# Editing a minibinder against a Pseudonocardiaceae Rieske domain-containing protein

How do you grip a surface made largely of acidic loops and short strands? Carboxylates offer salt bridges, but they are well hydrated, and a binder must pay for the water it displaces. That is the problem at this site on a Rieske domain-containing protein from Pseudonocardiaceae, where aspartates and glutamates lie alongside a tryptophan and exposed glycine backbone.

Target sequence (possibly one domain of the protein): MTAETDGTWQSAGRADDVWEGEASFLRLGDGTAVLLVNTGGTVKAFRGLCPHQGNTLDDADFDGEIITCLAHMWEFDAGTGAGVNPTTTCLPEYPSEIRDGELYVRTPVSASQKASVE

Starting 72-residue, two-helix binder: GDDDDDDDDDIEALIEKFRRFIRKLERMIDNLRKDGGDDDDRTRRRIEKIEKKIPKAKEMFAAKLAALLAKS

The predicted pose of the binder on its target:
């Protein structure tokens, strides 16, 4: 039950649609911004908003190792999310799983009930 | 054409993916040039890394296309 109680797993598309060396921005079904990056064949999901001022990473640069937010040129390591410039911040990583070729990403915002409470 | 689109859906999806990937790489280069220009060593190295991904993406596209054609 951890997937639903810890957050909501939502489809982020097919895993093989994120090519090695690619960073792909999307909004999940609940509106959560996510940046998918493929480093060395491993796809990771990060929060798609720069921690500086919340700018989206839709146009972020990815050189294969470093993600750069173009608003103020903050840099993050794509393997860990750790800030490289500045080093005092990070891009949070969301848990992700591949299920039958489909990439699922878990976010805490949609924890099983937040919308309208039924 | 009226009836060949369905047979090429996988190929068309691959072509679209390739075009989007290349466009994103080109936008990255453009943004780096507007921000730092060619005089900044860090900017130049980053542009070079991105430019090297273009031929690699072409190789990946060709390999995936060949695989699709072999299946048909």
């Amino acid at each position: 039950m951890t997937a639903e109680t810890d957050g909501t797993w939502q489809s982020a598309g097919r895993a093989d649609d994120v090519w090695e060396g690619e960073a792909s921005f999307l909004r999940l079904g609940d509106g959560t911004a996510v940046l998918l990056v493929n480093t060395g064949g491993t796809v990771k999901a990060f929060r798609g908003l720069c921690p500086h001022q919340g700018n989206t990473l839709d146009d972020a640069d990815f050189d294969g190792e470093i993600i750069t937010c173009l608003a103020h040129m903050w840099e993050f390591d794509a393997g860990t999310g750790a800030g490289v410039n500045p080093t005092t911040t990070c891009l949070p990583e969301y848990p992700s799983e591949i299920r039958d070729g489909e990439l699922y990403v878990r976010t805490p915002v949609s924890a099983s009930q937040k919308a309208s409470v039924e | 054409g009226d009836d060949d689109d369905d047979d090429d859906d996988d190929i068309e999806a691959l072509i679209e993916k390739f075009r989007r990937f290349i466009r994103k790489l080109e936008r990255m280069i453009d943004n780096l040039r507007k921000d730092g220009g060619d005089d900044d060593d860090r900017t130049r190295r980053r542009i070079e890394k991105i430019e090297k991904k273009i031929p690699k993406a072409k190789e990946m596209f060709a390999a995936k296309l060949a695989a699709l054609l072999a299946k048909s």

All structures and binding effects here are computed, and none is measured. Edits always refer to the binder, and each round is made on, and compared with, the current lead, initially the starting design.

## Round 1: K49R/M60E

On the second helix, K49 forms a salt bridge with target D63, and M60 rests against target W19. The edited design is predicted to bind better and becomes the current lead. R49 bridges both D63 and E65 of the target, plausibly because its broad guanidinium can span neighboring carboxylates, while E60 still lies against the tryptophan. Either edit could be responsible.

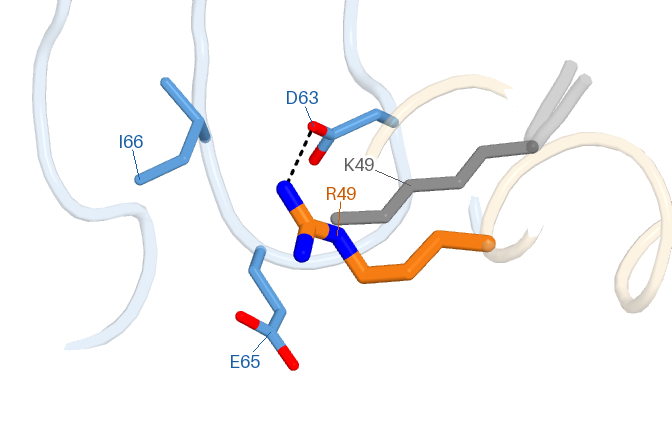
K49R near target D63, E65 and I66, with the old side chain gray, the new one orange and target residues blue. The close-ups each come from a single predicted structure, whose polar contacts are dashed; a bond that most other predictions lack is treated as absent in the text.

## Round 2: R42T/R46N

Earlier in that helix, R42 pairs with target E75, while R46 bridges target D63 and E75 and hydrogen-bonds to T68. Predicted affinity falls sharply, so the lead stays. No reliable binding pose emerges. Short, neutral replacements probably leave this end of the helix with too little hold on the acidic patch.

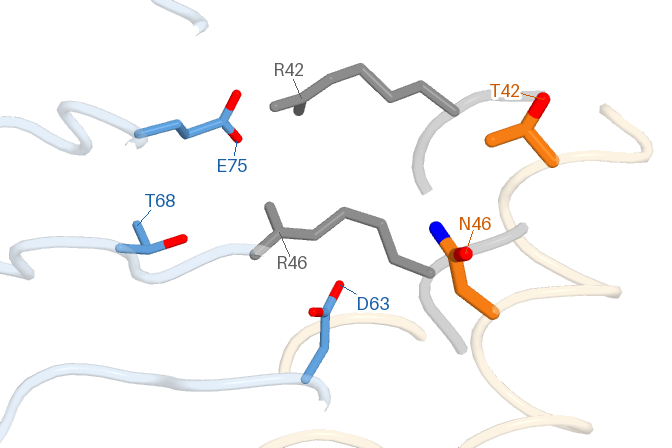
R42T and R46N with target D63, T68 and E75.

## Round 3: I50H/K56Y

I50 sits against target D63, and K56 only grazes target E20. The pair is predicted to be neutral and is not kept. H50 adds a hydrogen bond to target D61 and Y56 leans on E20, but first-helix contacts with target G21, A60 and F62 disappear. Gains and losses may cancel.

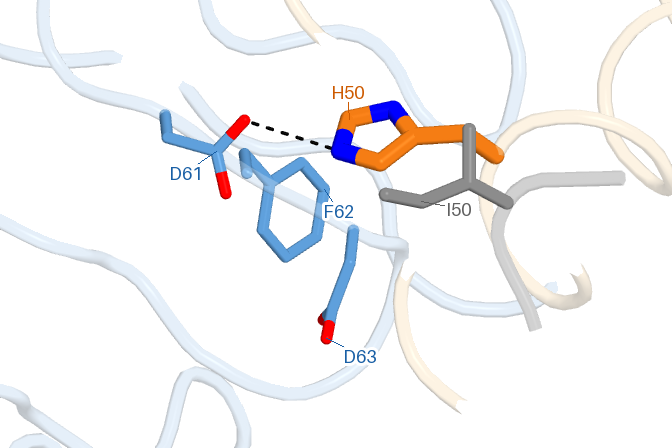
I50H beside target D61, F62 and D63.

## Round 4: R42Y/K53L

R42 has its salt bridge to target E75. K53, midway along the second helix, hydrogen-bonds to the backbone of target G21 and F62 and touches D63. This design is predicted to bind far better and takes over as the current lead.

Y42 both packs against and hydrogen-bonds to E75, and L53 settles on target E20 and G21. Binder K56 also moves against E20, and K64 gains a salt bridge to target D16. Leucine may cover the exposed glycine without the cost of burying a charge, though the two edits cannot be separated here.

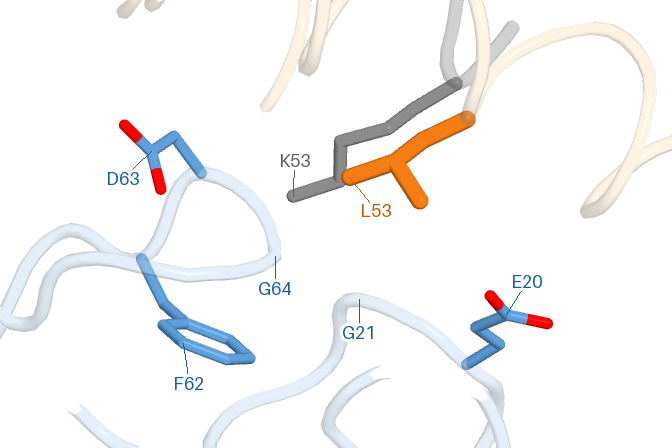
K53L among target E20, G21, F62, D63 and G64.

## Round 5: D40N/E51K

Neither binder D40, in the connecting loop, nor E51, on the second helix, makes steady contact with the target. Predicted affinity is essentially unchanged, and the lead stands. The replacements also stay clear, so extra positive charge away from the interface seems to offer little.

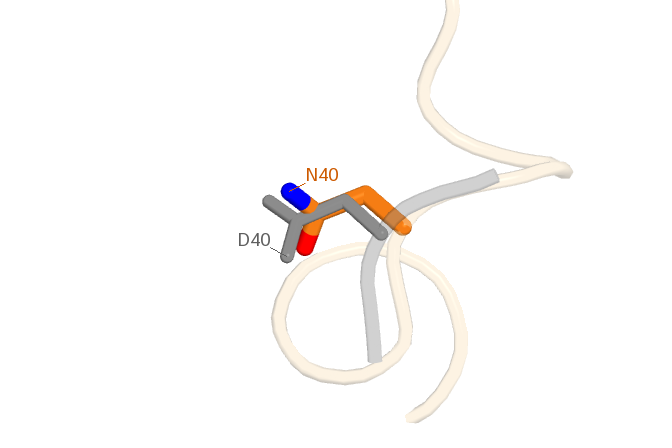
D40N, with no target residue close enough to draw.

## Round 6: D4S/D10E

Binder D4 lies in the acidic N-terminal tail and D10 on the first helix, both without lasting target contacts. The edits are predicted to be neutral and are dropped. S4 and E10 find no partners either, which probably explains the indifference.

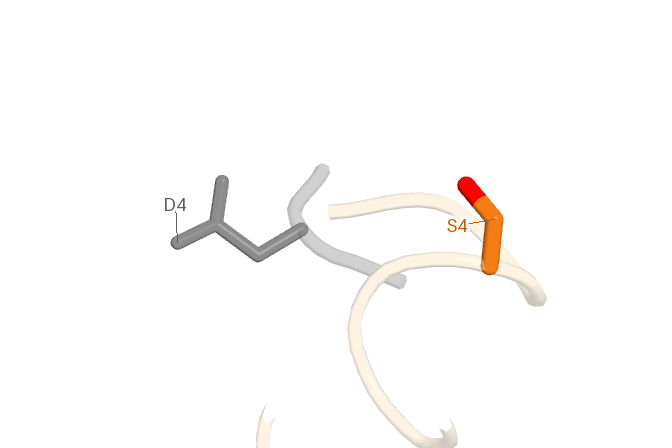
D4S, with the old binder laid onto the new pose and no target residue close enough to draw.

## Round 7: E12P/D35A

Binder E12 and D35 sit near opposite ends of the first helix, off the interface. The variant is predicted to bind about as well as the lead, which remains. Neither new residue engages the target. Proline may be tolerated because a helix's first turn needs no backbone NH donors.

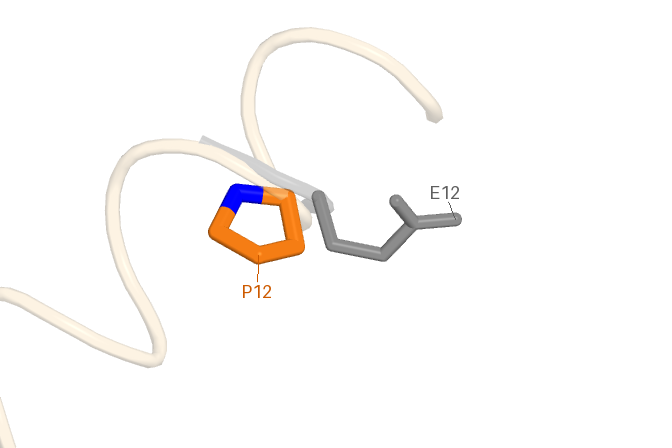
E12P, with no target residue near enough to show.

## Round 8: R46L/L53N

R46 contacts target D63, I66, T68 and E75, while L53 covers target E20 and G21. The combination is computed to be strongly unfavorable and is discarded. Both replacements merely brush the target, and binder Y42 loses its hydrogen bond to E75. Loosening two parts of the helix at once is the likely cost.

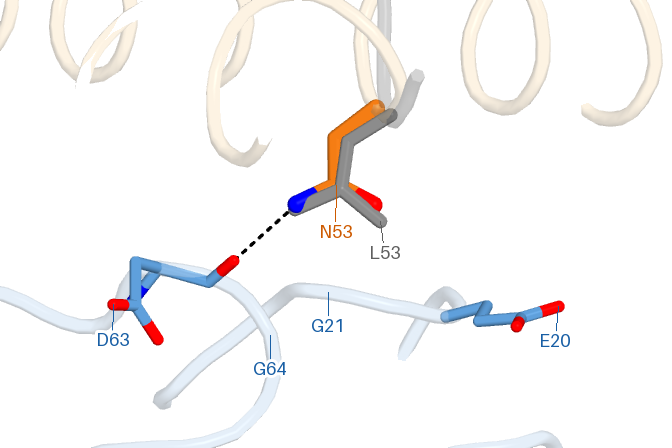
L53N near target E20, G21, D63 and G64.

## Round 9: R46Q/E60D

R46 bridges target D63 and E75, and E60 lies against target W19. Predicted affinity falls, leaving the lead in place. Q46 only skims the acidic patch, D60 has no steady contact, and binder K64 loses its bridge to target D16. Aspartate, one methylene shorter than glutamate, may be unable to reach the indole.

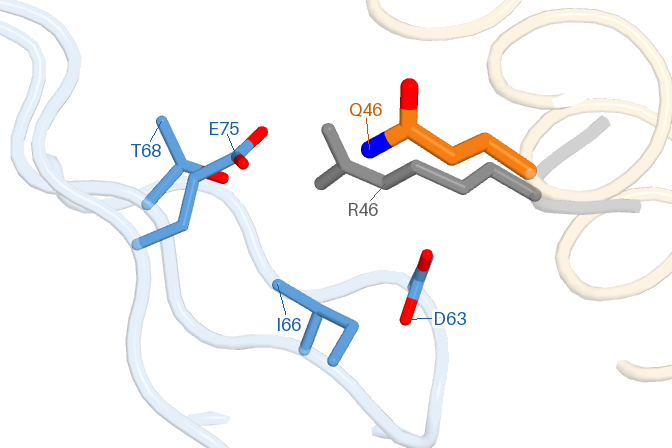
R46Q with target D63, I66, T68 and E75.

## Round 10: D30R/R46M

Binder D30, on the first helix, has no steady partner, whereas R46 pairs with target D63 and E75. The result is predicted to be neutral, so the lead is retained. R30 stays off the target and M46 makes only glancing contact, while binder R49 now also packs against D63. The R46 salt bridges look dispensable in this setting, perhaps because R49 partly compensates.

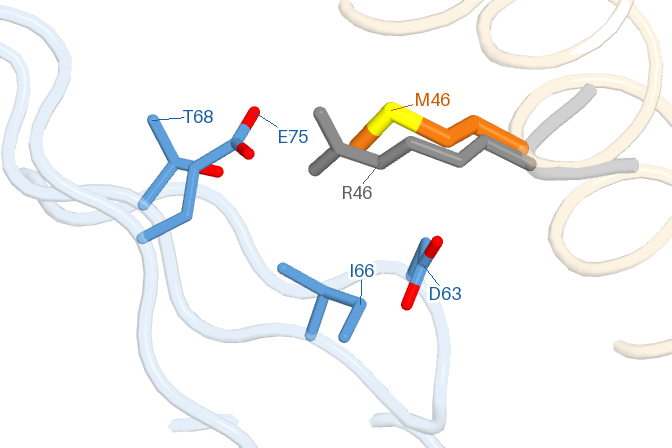
R46M beside target D63, I66, T68 and E75.

## Round 11: R46A/R49Q

Between them, R46 and R49 form salt bridges to target D63, E65 and E75. This variant is predicted to bind worse and is set aside. Q49 hydrogen-bonds to E65, but A46 hardly reaches D63, and binder Y42 loses its hydrogen bond to E75. With both arginines gone, D63 lacks a charged partner, a plausible reason for the decline.

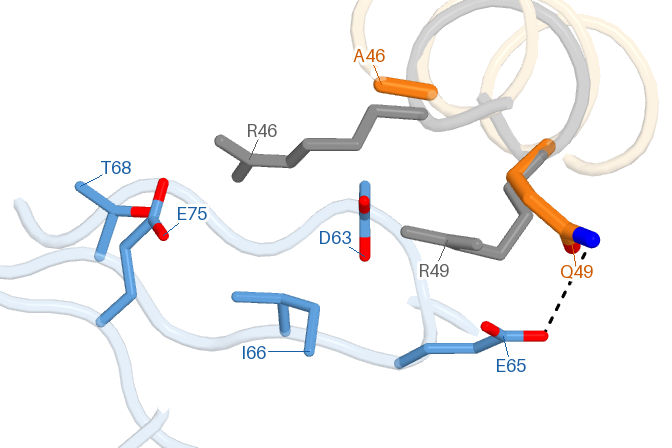
R46A and R49Q facing target D63, E65, I66, T68 and E75.

## Round 12: R49Y/K56N

R49 pairs with target D63 and E65, and K56 with target E20. Predicted affinity falls steeply, and the lead holds. Y49 now hydrogen-bonds to target E20 and the G40 backbone, while N56 scarcely meets E20. Binder Y42 and R46 lose hydrogen bonds too, suggesting that removing these charges shifts the pose.

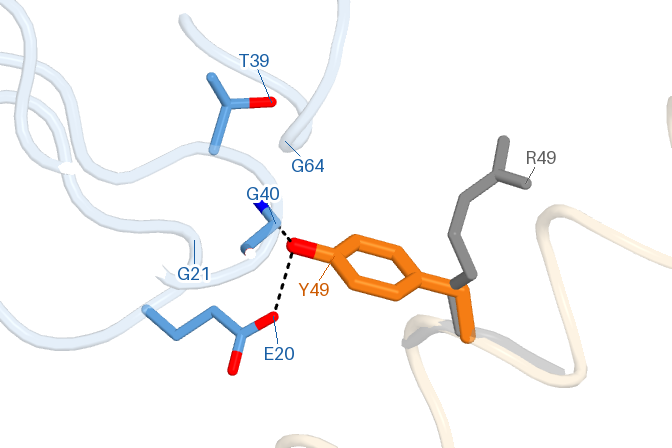
R49Y near target E20, G21, T39, G40 and G64, with the old binder laid onto the new pose.

## Round 13: Y42M/K64P

At opposite ends of the second helix's binding face, Y42 hydrogen-bonds to target E75 and K64 holds target D16 by side chain and backbone. The edits are predicted to be deleterious and are not kept. Neither replacement makes steady contact. Methionine lacks the hydroxyl, and proline lacks the charge and may also kink the helix.

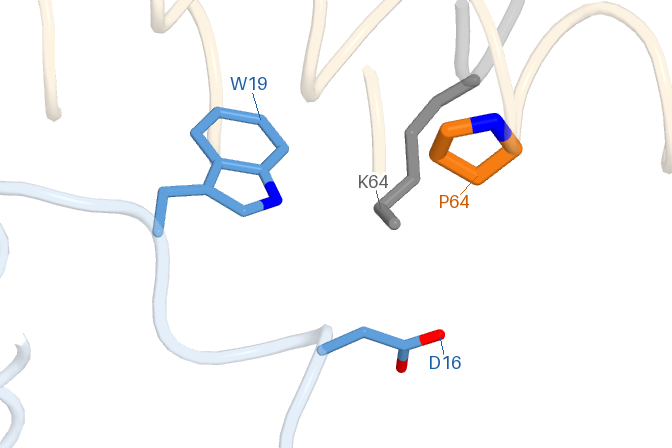
K64P near target D16 and W19.

## Round 14: M28N/L53K

M28, on the first helix, lies across target D61, F62 and D63, and L53 covers target E20 and G21. The design is predicted to bind much worse, so the lead is unchanged. N28 hydrogen-bonds to the F62 backbone and binder R27 gains salt bridges to target D59 and D61. However, K53 makes only faint contact, and binder K56 and K64 loosen their hold. New polar bonds apparently cannot replace the lost packing.

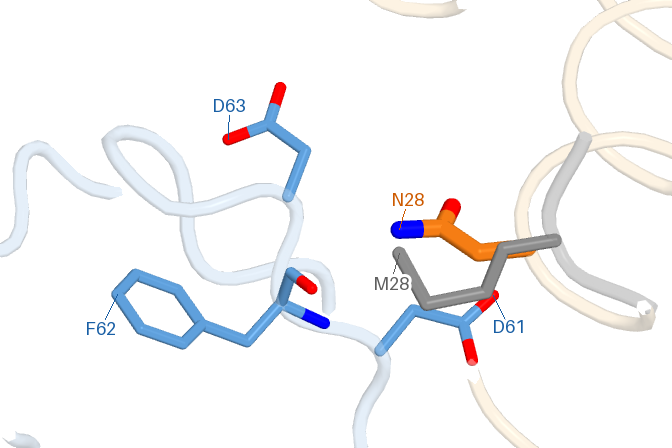
M28N against target D61, F62 and D63.

## Round 15: R46I/I50T

R46 reaches across target D63, I66, T68 and E75, with I50 touching D63 one turn along. Predicted affinity holds level, and the lead stays. T50 has little contact, but I46 packs against D63, as binder R49 and L53 now do. That repacking may offset the missing salt bridges.

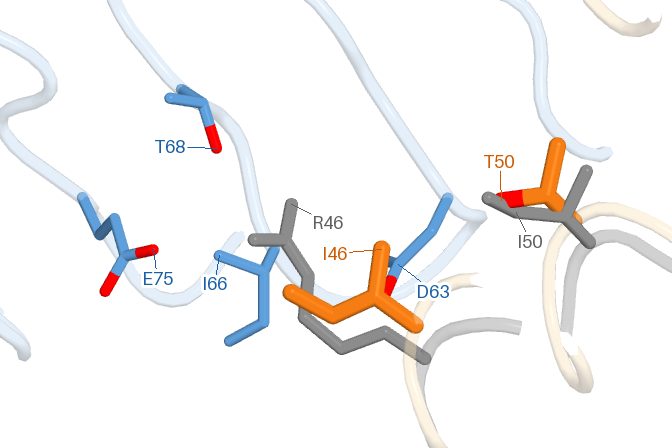
R46I and I50T with target D63, I66, T68 and E75.

## Round 16: R46P/E60G

R46 engages the patch around target D63, and E60 touches target W19. The pair is computed to be unfavorable and is dropped. P46 just grazes D63, and G60 has no side chain to offer the tryptophan. Both residues also tend to destabilize helices, which may add to the loss.

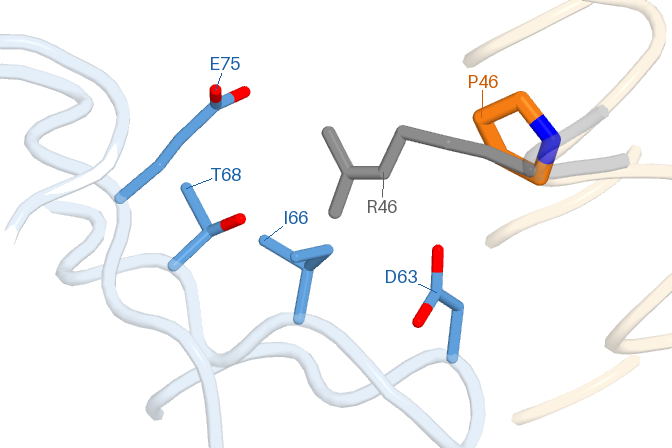
R46P near target D63, I66, T68 and E75.

## Round 17: L14R/F18L

L14 and F18, a turn apart on the first helix, both press on target W19. Predicted affinity falls a long way, and the lead is kept. L18 still touches the tryptophan, but binder R14 leaves it, pairing with target D16 close to the target's own R14. Binder K64 loses its hold on D16. Thinner hydrophobic cover and like-charge repulsion probably both contribute.

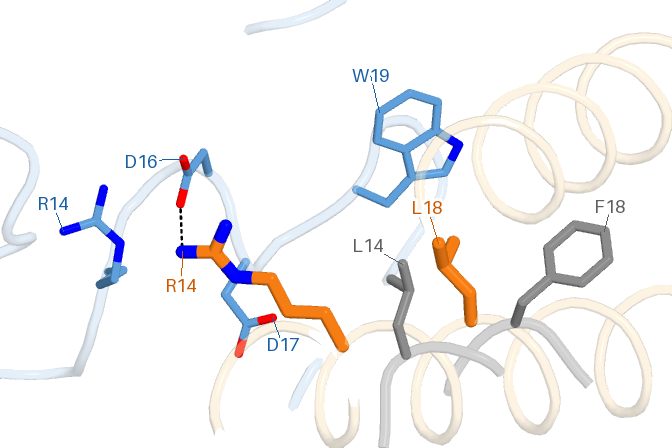
L14R and F18L with target R14, D16, D17 and W19.

## Round 18: L53R/E60Q

L53 rests on target E20 and G21, and E60 on target W19. These edits are predicted to be strongly deleterious and are not carried forward. Q60 preserves the tryptophan contact, whereas R53 only brushes the loops, and binder K56 and K64 again loosen. This points toward position 53, although no round changes it alone.

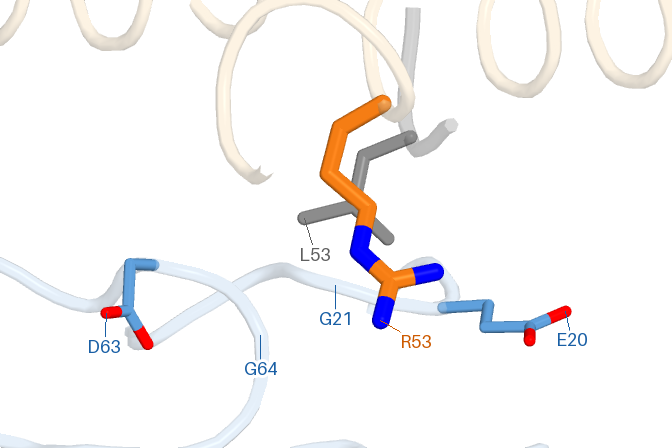
L53R among target E20, G21, D63 and G64.

## The final design

The best design is the one from round 4, carrying R42Y/K49R/K53L/M60E. It is predicted to bind far better than the start, with a confidently modelled interface.

Final sequence: GDDDDDDDDDIEALIEKFRRFIRKLERMIDNLRKDGGDDDDYTRRRIERIEKLIPKAKEEFAAKLAALLAKS

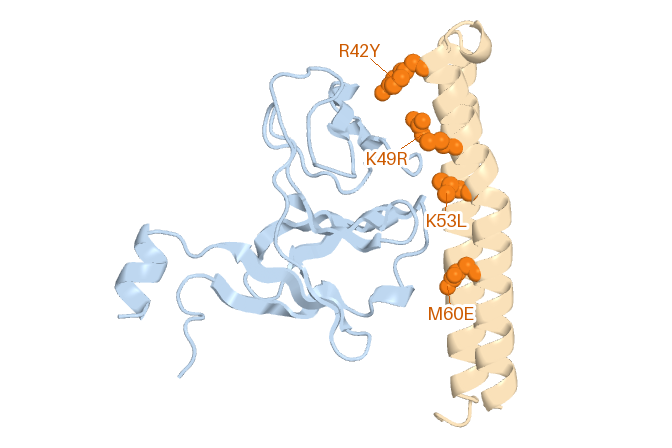
The final complex, with the target pale blue, the binder pale orange and side chains that differ from the start as orange spheres.

## What this target wants

The predictions favor a nonpolar center flanked by well-placed polar partners. Target W19 is covered by binder L14, F18 and F21, with a long side chain at position 60, and binder M28 lies across target D61 to D63. Leucine is favored at position 53, over target E20 and G21: every design with asparagine, lysine or arginine there is predicted to bind worse than the final one, though each also differs elsewhere.

Around that center, the favored design pairs binder Y42 with target E75, R49 with D63 and E65, K56 with E20, and K64 with D16. Binder K17 and K24 add polar contacts but go untested. R46 is well connected yet apparently replaceable, since variants with methionine or isoleucine there are predicted to be neutral.

The predictions argue against removing several basic contacts together, shortening position 60, placing arginine at 14, or putting proline or glycine within the second helix, all judged from paired edits. Changes away from the interface bring no predicted gain, and even on this acidic surface, positive charge seems useful only where it meets a partner.